Engineer: A phenylalanine sits amid the helical face of our target, the ribosomal processing cysteine protease Prp from Treponema sp., and a 63-residue minibinder lies across it.

Target, possibly a single domain: MITVSLVLTQDGCFVSVSAKGHALQGSPGTDVVCAAVSVLIRTTLAVLDHGGRVLQVETAGRGTLDIKVTACKESDLPLLRYAGLFLHRGIAGVAAEYPASVEMREQRVTNSSIKVLEE

Starting binder: MREEVSEEDKEFLEDLAKEISKEQLERILEIAEEKFEERGLEPGKFISALVEIFRERVEELEN

The predicted pose of the binder on its target:
Amino acid sequence: MITVSLVLTQDGCFVSVSAKGHALQGSPGTDVVCAAVSVLIRTTLAVLDHGGRVLQVETAGRGTLDIKVTACKESDLPLLRYAGLFLHRGIAGVAAEYPASVEMREQRVTNSSIKVLEE
Amino acid sequence: MREEVSEEDKEFLEDLAKEISKEQLERILEIAEEKFEERGLEPGKFISALVEIFRERVEELEN
């Protein structure tokens, strides 16, 4: 079982995602789910990590896939909504195909959880 | 039973593909290749749509 924890603001902006339970690849469907979750999280990172801005993203170490947005410019907020919706729909789709292998936990937080920096 | 890739999901993936660079698209496609094709794993419908749409966008961005 892989547990994906998705944190969004009340407005749907992406705050963080973490995936736990990547340790073993022995069961049918587990390899596919790990691969799918990896692609989805890496896609989100690529979306958020475009050049030239004040978008602060933290990633965690090997064996877990974690990204967290701590700061952004106001002009980045629409992108964070794209990322939030992308992950929500993507993980939900994988969970629908492999309900015994992945669980998504969604949490909503206040908009102030992301520091909006002056430009 | 299912959440097949809807037209809404396809439109969203197309819009998302326009928000990122060709280099980022190519990096994502490499990851999908490593995680699925190189391992002989078949992706589900959402990942398949993502790969298809992102490949199409890369082709649009070529000379």

Analyst: That residue is target Phe86, with Tyr82 and Arg89 on the same helix. All the structures and binding effects here are computed predictions, not laboratory measurements.

Engineer: Binder Glu19, in helix 1, rests against target Tyr82. Is changing Glu19 to Arg likely to hurt the interaction?

Analyst: No, it is predicted to help, and this mutant becomes the incumbent, the best design so far. Arg19 keeps that contact, and binder Asp15 gains a hydrogen bond to the tyrosine. Removing an acid one turn from Asp15 may be what helps.

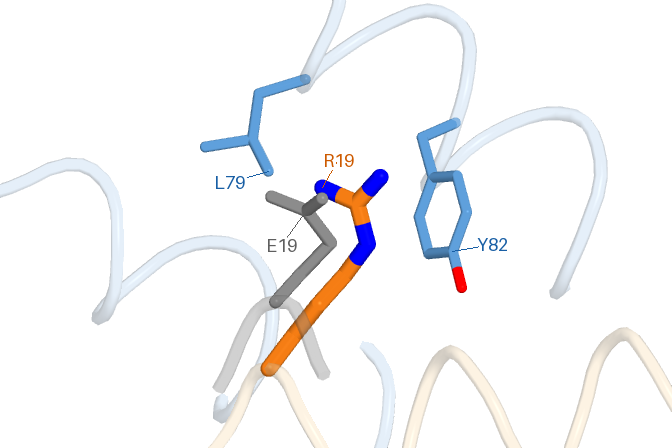
Glu19 to Arg near target Leu79 and Tyr82, with the old side chain gray, the new one orange and target residues blue. Only one of the repeated predictions is pictured each time, with dashes for its possible hydrogen bonds; a bond that most other predictions lack is treated as absent in the text.

Engineer: Binder Asp9 forms a salt bridge with target Arg89, Lys10 has no steady contact, and Ala32 grazes target Val39. Would you expect Asp9 to Asn, Lys10 to Ala and Ala32 to Val to destabilise the complex?

Analyst: No, the modelled complex is stabilised, and all three carry forward. Asn9 hydrogen-bonds to the arginine, as does the backbone of binder Glu8. Binder Gln24 also gains hydrogen bonds to the target backbone. No single change can take the credit.

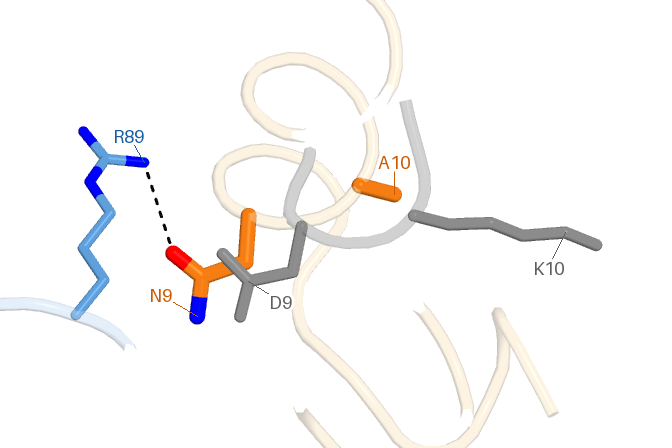
Asp9 to Asn and Lys10 to Ala, with target Arg89.

Engineer: What's the binding outcome of Asn9 to Leu with Leu13 to Phe? The asparagine bonds to target Arg89, and the leucine touches target Phe86.

Analyst: A large predicted reduction. Both new residues keep their partners, but the hydrogen bonds from binder positions 8 and 9 disappear, and binder Phe46 leaves target Phe86. Lost polar pairing or crowding by the new ring could explain it.

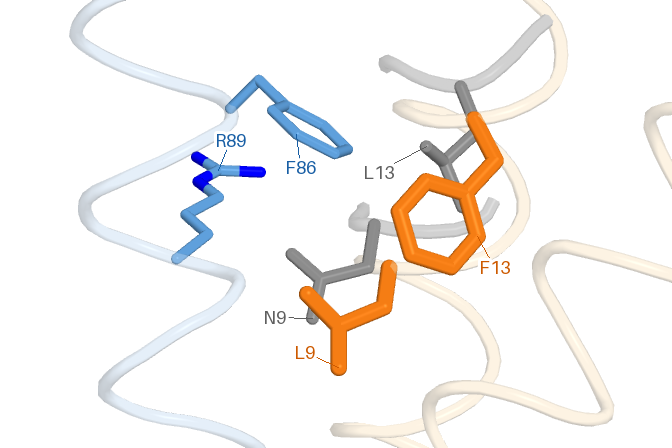
Asn9 to Leu and Leu13 to Phe, with target Phe86 and Arg89.

Engineer: Binder Phe12 covers target Tyr82, Leu85, Phe86 and Arg89. Gln24 bonds to the target backbone at Ala46, Val47 and Asp49, and loop residue Leu41 touches target Asp31. Would you keep or drop Phe12 to Leu, Gln24 to Met and Leu41 to Gln?

Analyst: Drop it; predicted binding suffers badly. Leu12 no longer reaches the arginine, and Gln41 shifts to target Val32. Met24 has no amide for those backbone bonds, a plausible but unisolated cause.

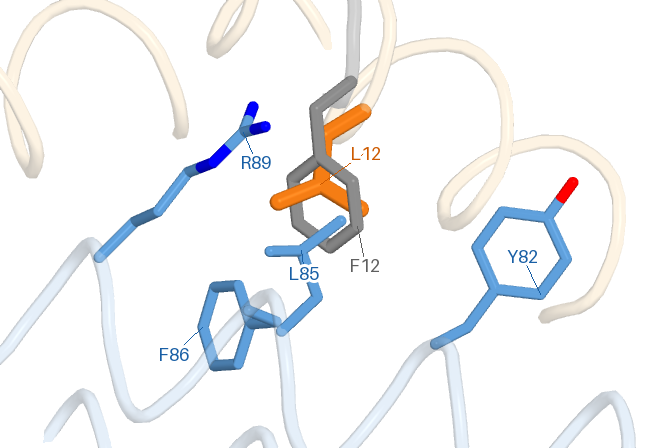
Phe12 to Leu, with target Tyr82, Leu85, Phe86 and Arg89.

Engineer: Are Arg19 to Phe and Gln24 to Glu likely to hurt? The arginine lies against target Leu79 and Tyr82, and the glutamine makes those backbone bonds.

Analyst: Yes, they likely do. Phe19 adds contact with target His50, but Glu24 loses the bonds and brings negative charge near target Asp49. A carboxylate cannot donate hydrogen bonds as an amide does, which may outweigh the extra packing.

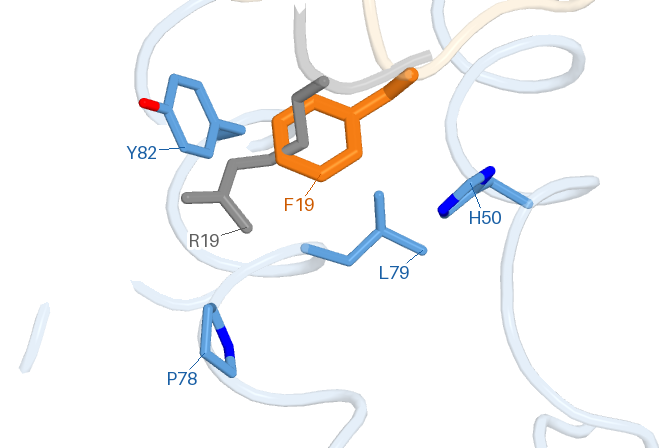
Arg19 to Phe, with target His50, Pro78, Leu79 and Tyr82.

Engineer: In binder helix 2, Ile31 meets target Val39 and Arg42, while Phe36 covers target Ala35, Ala36 and Val39. Would Ile31 to Glu with Phe36 to Leu destabilise the complex?

Analyst: Yes, severely in the prediction, which finds no reliable binding position. There are no new contacts to interpret, but adding charge and shrinking a ring probably strips cover from this nonpolar patch.

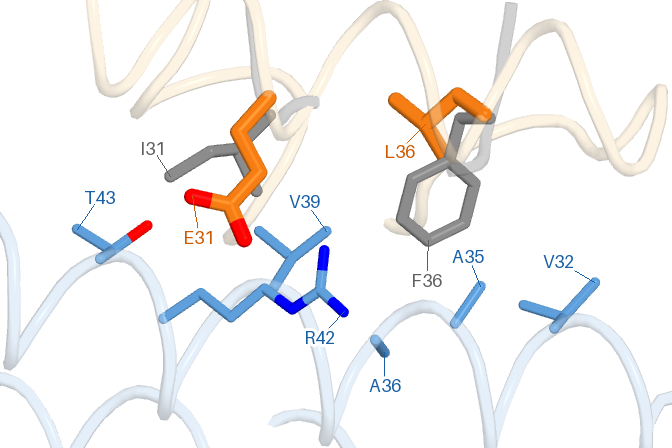
Ile31 to Glu and Phe36 to Leu, laid onto the earlier design's pose beside target Ala35, Ala36, Val39 and Arg42.

Engineer: Binder Val5 has no lasting target contact, and Leu50, in helix 3, leans on target Phe86. What comes of Val5 to Ile with Leu50 to Met?

Analyst: A predicted improvement, giving a new incumbent with both changes. Ile5 stays off the target and Met50 touches the same ring, so the contacts don't explain the gain. Flexible methionine might simply fit better.

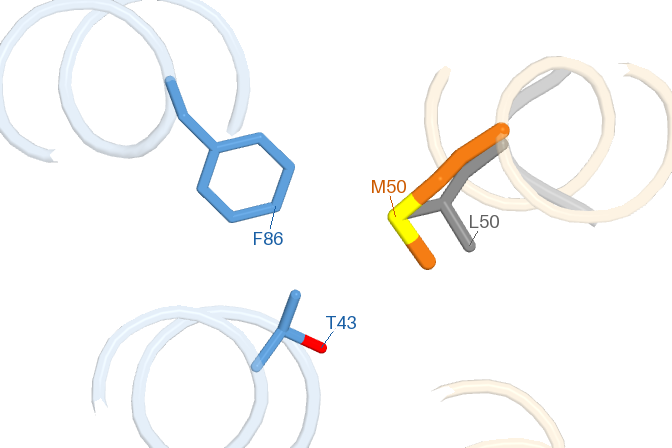
Leu50 to Met, with target Thr43 and Phe86.

Engineer: Would you keep or drop Phe36 to Tyr, on the patch formed by target Ala35, Ala36 and Val39?

Analyst: Either way; predicted binding hardly shifts, so the incumbent stays. Tyr36 hydrogen-bonds to the backbone of target Ala36 and still covers the other two. The bond may only repay the cost of taking its hydroxyl out of water.

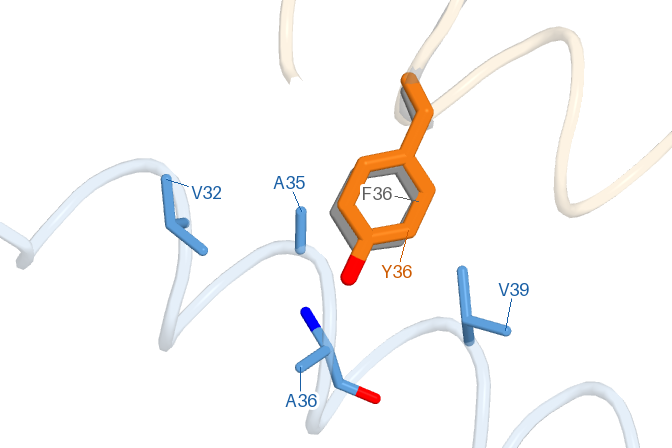
Phe36 to Tyr, with target Val32, Ala35, Ala36 and Val39.

Engineer: Binder Asn9 bonds to target Arg89, Lys35 lies against target Val39 and the like-charged Arg42, and Val51 has no steady contact. Would Asn9 to Asp, Lys35 to Gly and Val51 to Ala hurt?

Analyst: No, the interaction probably stays the same, and they aren't adopted. Asp9 restores the salt bridge, while binder Glu8 loses its backbone bond. Gly35 gives up most of the packing but also the repulsion, so gains and losses may cancel.

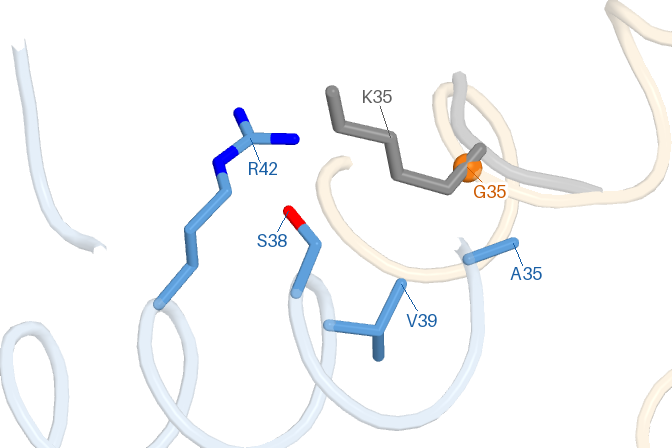
Lys35 to Gly, with target Ala35, Ser38, Val39 and Arg42.

Engineer: Binder Phe12 spans target Tyr82 to Arg89, Ile20 touches target Val47, and Glu34 brushes target Arg42. Would Phe12 to Trp, Ile20 to Phe and Glu34 to Tyr destabilise the complex?

Analyst: Yes, the modelled complex is much less stable. Phe20 keeps its partner, but Trp12 loses the tyrosine and Tyr34 finds no steady contact. Binder Glu8 and Leu13 also lose contacts, suggesting that the added bulk displaces helix 1.

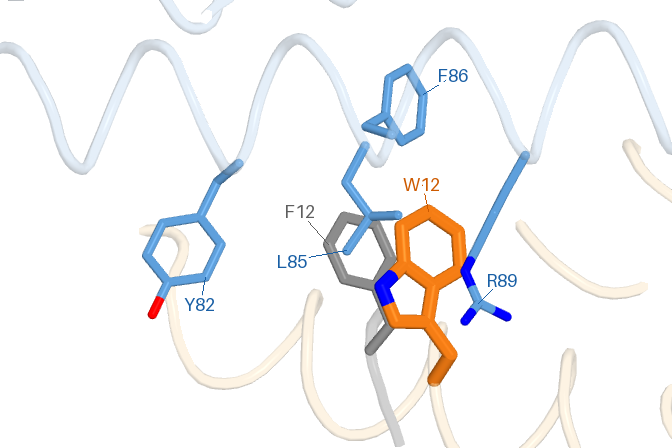
Phe12 to Trp, with target Tyr82, Leu85, Phe86 and Arg89.

Engineer: What's the outcome of Ile20 to Val, Phe36 to Thr and Ile47 to Leu? The first touches target Val47, the second covers the patch around target Val39, and the third meets target Ala36, Val39 and Leu40.

Analyst: A predicted reduction. Binder Val20 and Leu47 keep the same partners, whereas Thr36 hardly reaches the patch. Losing the ring is the likeliest cause.

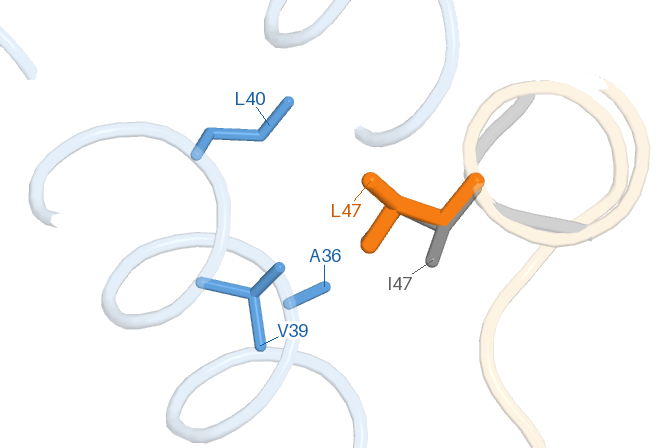
Ile47 to Leu, with target Ala36, Val39 and Leu40.

Engineer: Binder Lys35 sits by target Val39 and Arg42, and Leu41 by target Asp31. Keep or drop Lys35 to Glu with Leu41 to Tyr?

Analyst: Either way; computed binding is about level, and the incumbent stands. Glu35 gains a salt bridge to target Arg42 and a hydrogen bond to Ser38. Tyr41 bonds to target Asp31 and touches Val32 and Ala35. Water may compete too well for these polar groups to yield a gain.

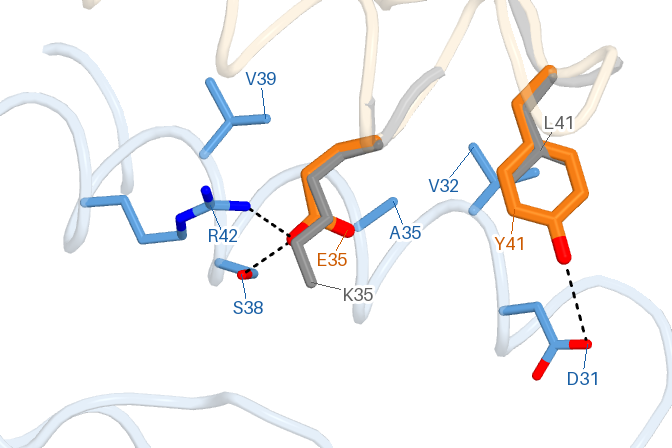
Lys35 to Glu and Leu41 to Tyr, with target Asp31, Val32, Ala35, Ser38, Val39 and Arg42.

Engineer: Binder Gln24 bonds to the backbone of target Ala46 and Val47, Ile31 meets target Val39 and Arg42, and Arg39 skims target Asp31 and Ala35. Are Gln24 to Glu, Ile31 to Lys and Arg39 to Asn likely to hurt?

Analyst: Yes, the predicted damage is large. Glu24 loses its bonds, Lys31 leaves the valine and puts positive charge by the target's arginine, and Asn39 has no steady contact. The first two look the likelier culprits.

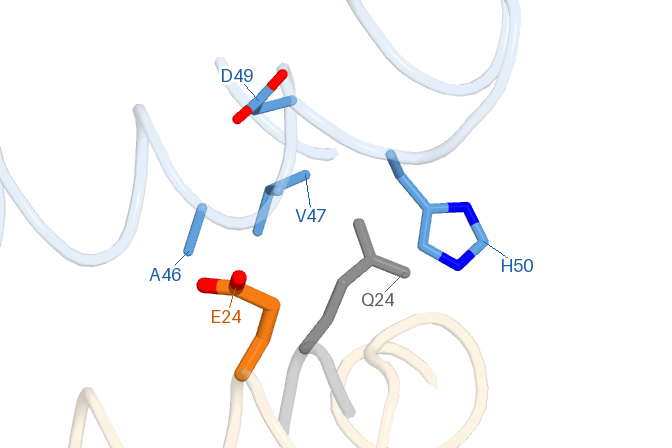
Gln24 to Glu, with target Ala46, Val47, Asp49 and His50.

Engineer: Binder Leu16 nestles among target Val47, Tyr82 and Phe86. Leu41 touches target Asp31, and the Lys45 backbone bonds to target Glu97. Would Leu16 to Glu, Leu41 to Asp and Lys45 to Arg destabilise the complex?

Analyst: Yes, greatly; the prediction settles on no dependable arrangement. Glu16 would bury charge among nonpolar groups, and Asp41 would face another acid. Either could be responsible.

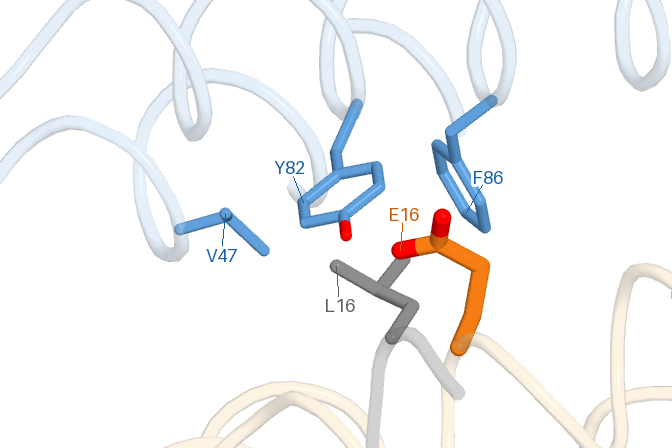
Leu16 to Glu, with target Val47, Tyr82 and Phe86.

Engineer: What's the binding outcome of Arg19 to Asn, where the arginine rests on target Tyr82?

Analyst: No meaningful predicted shift, so Arg19 stays. Asn19 both touches and hydrogen-bonds to the tyrosine. That suggests the earlier gain came from removing glutamate more than from adding positive charge.

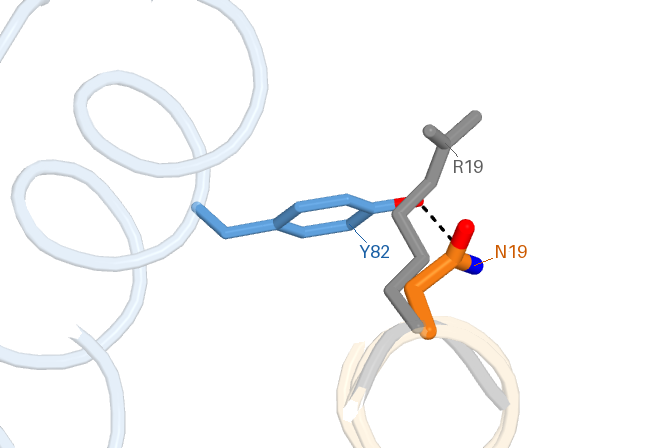
Arg19 to Asn, with target Tyr82.

Engineer: Keep or drop Leu16 to Pro, Arg27 to Tyr and Arg39 to Leu? The leucine contacts target Val47, Tyr82 and Phe86, while the arginines only graze target Ala46 and Asp31 with Ala35, respectively.

Analyst: Drop it; predicted binding suffers heavily, with no trustworthy placement of the binder. Proline probably disrupts helix 1 and removes central packing, though the other changes may contribute.

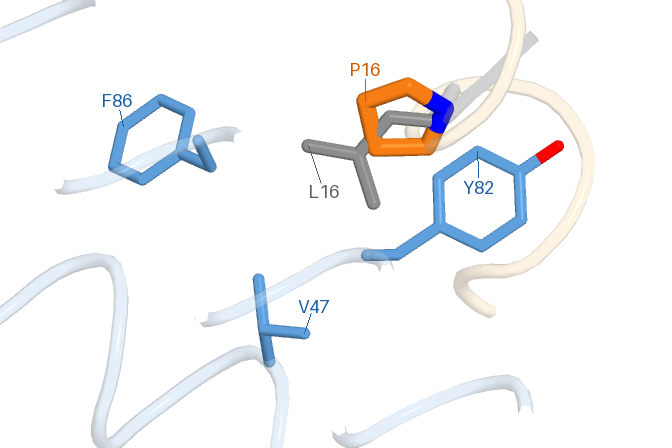
Leu16 to Pro, laid onto the earlier design's pose beside target Val47, Tyr82 and Phe86.

Engineer: Is Phe12 to Ile likely to hurt, given that the ring touches target Tyr82, Leu85, Phe86 and Arg89?

Analyst: No, the interaction probably stays the same, and the incumbent remains. Ile12 keeps only target Leu85 and Arg89, while binder Asp15 gains a hydrogen bond to the tyrosine. A ring seems optional here, so the earlier Leu12 mutant may have suffered mainly from its other changes.

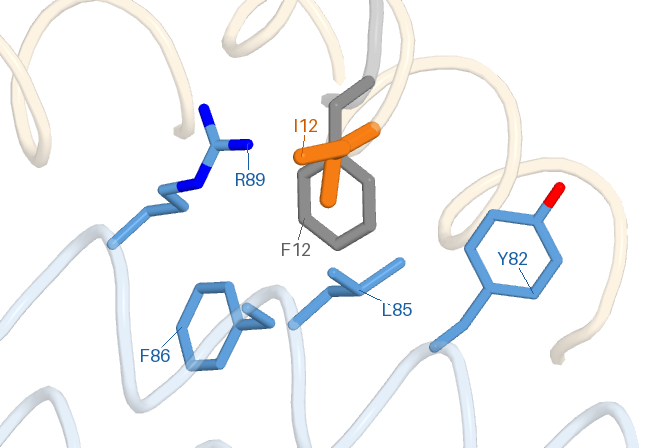
Phe12 to Ile, with target Tyr82, Leu85, Phe86 and Arg89.

Engineer: Binder Asp15 touches target Tyr82, Arg27 brushes target Ala46, and Lys45 lies against target Glu97, bonding through its backbone. Would Asp15 to Thr, Arg27 to Met and Lys45 to Ser destabilise the complex?

Analyst: Yes, it is likely destabilised. Yet Thr15 keeps its contact, Met27 settles against the alanine, and Ser45 adds a hydrogen bond to the glutamate. The contacts don't account for the loss, though removing positive charge near that acid may matter.

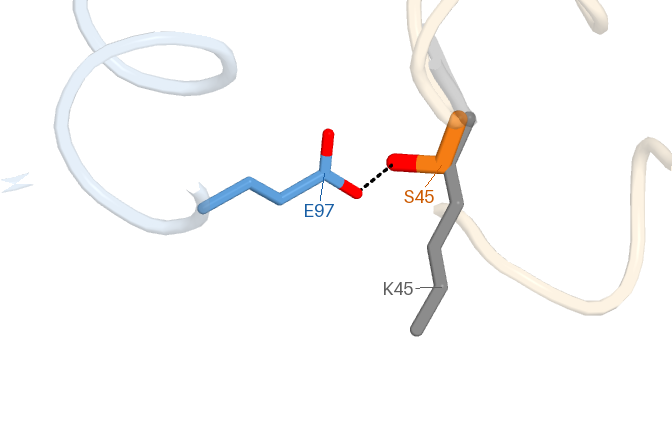
Lys45 to Ser, with target Glu97.

Engineer: What's the outcome of Asn9 to Trp with Asp15 to Phe? The asparagine bonds to target Arg89, and the aspartate touches target Tyr82.

Analyst: A large predicted reduction. Phe15 stays on the tyrosine and Trp9 spreads over target Phe86, Arg89 and Gly90. But its hydrogen bond goes, along with binder Glu8's salt bridge and backbone bond to the arginine. Extra packing apparently cannot replace those polar partners.

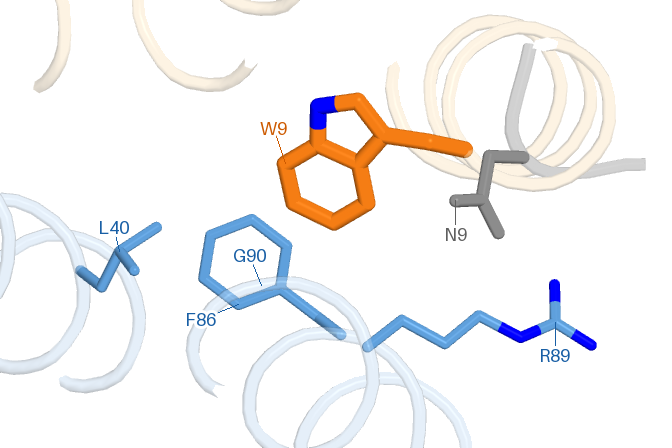
Asn9 to Trp, with target Leu40, Phe86, Arg89 and Gly90.

Engineer: Which design comes out best overall?

Analyst: The incumbent carrying Val5 to Ile, Asp9 to Asn, Lys10 to Ala, Glu19 to Arg, Ala32 to Val and Leu50 to Met. It is predicted to bind far better than the start, with a confidently modelled interface.

Its sequence: MREEISEENAEFLEDLAKRISKEQLERILEIVEEKFEERGLEPGKFISAMVEIFRERVEELEN

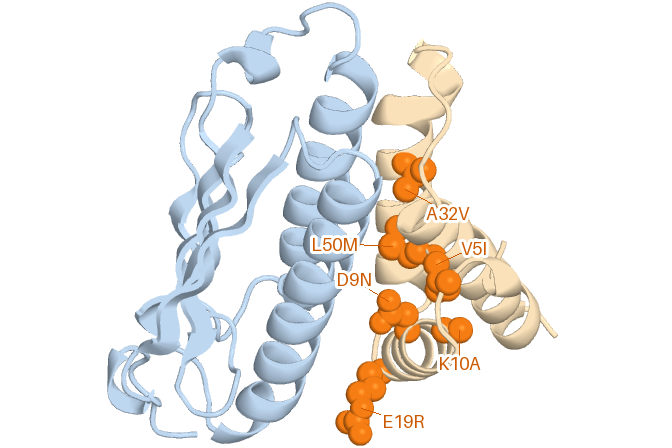
The whole final complex, with the target pale blue, the binder pale orange and side chains that differ from the start as orange spheres.

Engineer: So what does this target want from a binder?

Analyst: The predictions favor nonpolar cover over two patches. Binder Phe12, Leu13, Leu16, Phe46 and Met50 surround target Phe86, with isoleucine tolerated at position 12. Binder Ile31, Ile47 and an aromatic ring at position 36 cover target Val39.

Around those patches, they favor asparagine or aspartate at binder position 9 for target Arg89, glutamine at 24 for the target backbone, and arginine or asparagine at 19. Binder positions 35 and 41 look more permissive, and extra polar bonds there bring no predicted gain.

They disfavor charge at binder positions 16 and 31, proline at 16, large nonpolar residues at 9, smaller side chains at 36 and loss of the amide at 24. Those warnings all come from mutants with several changes, so the blame on any one position is inferred.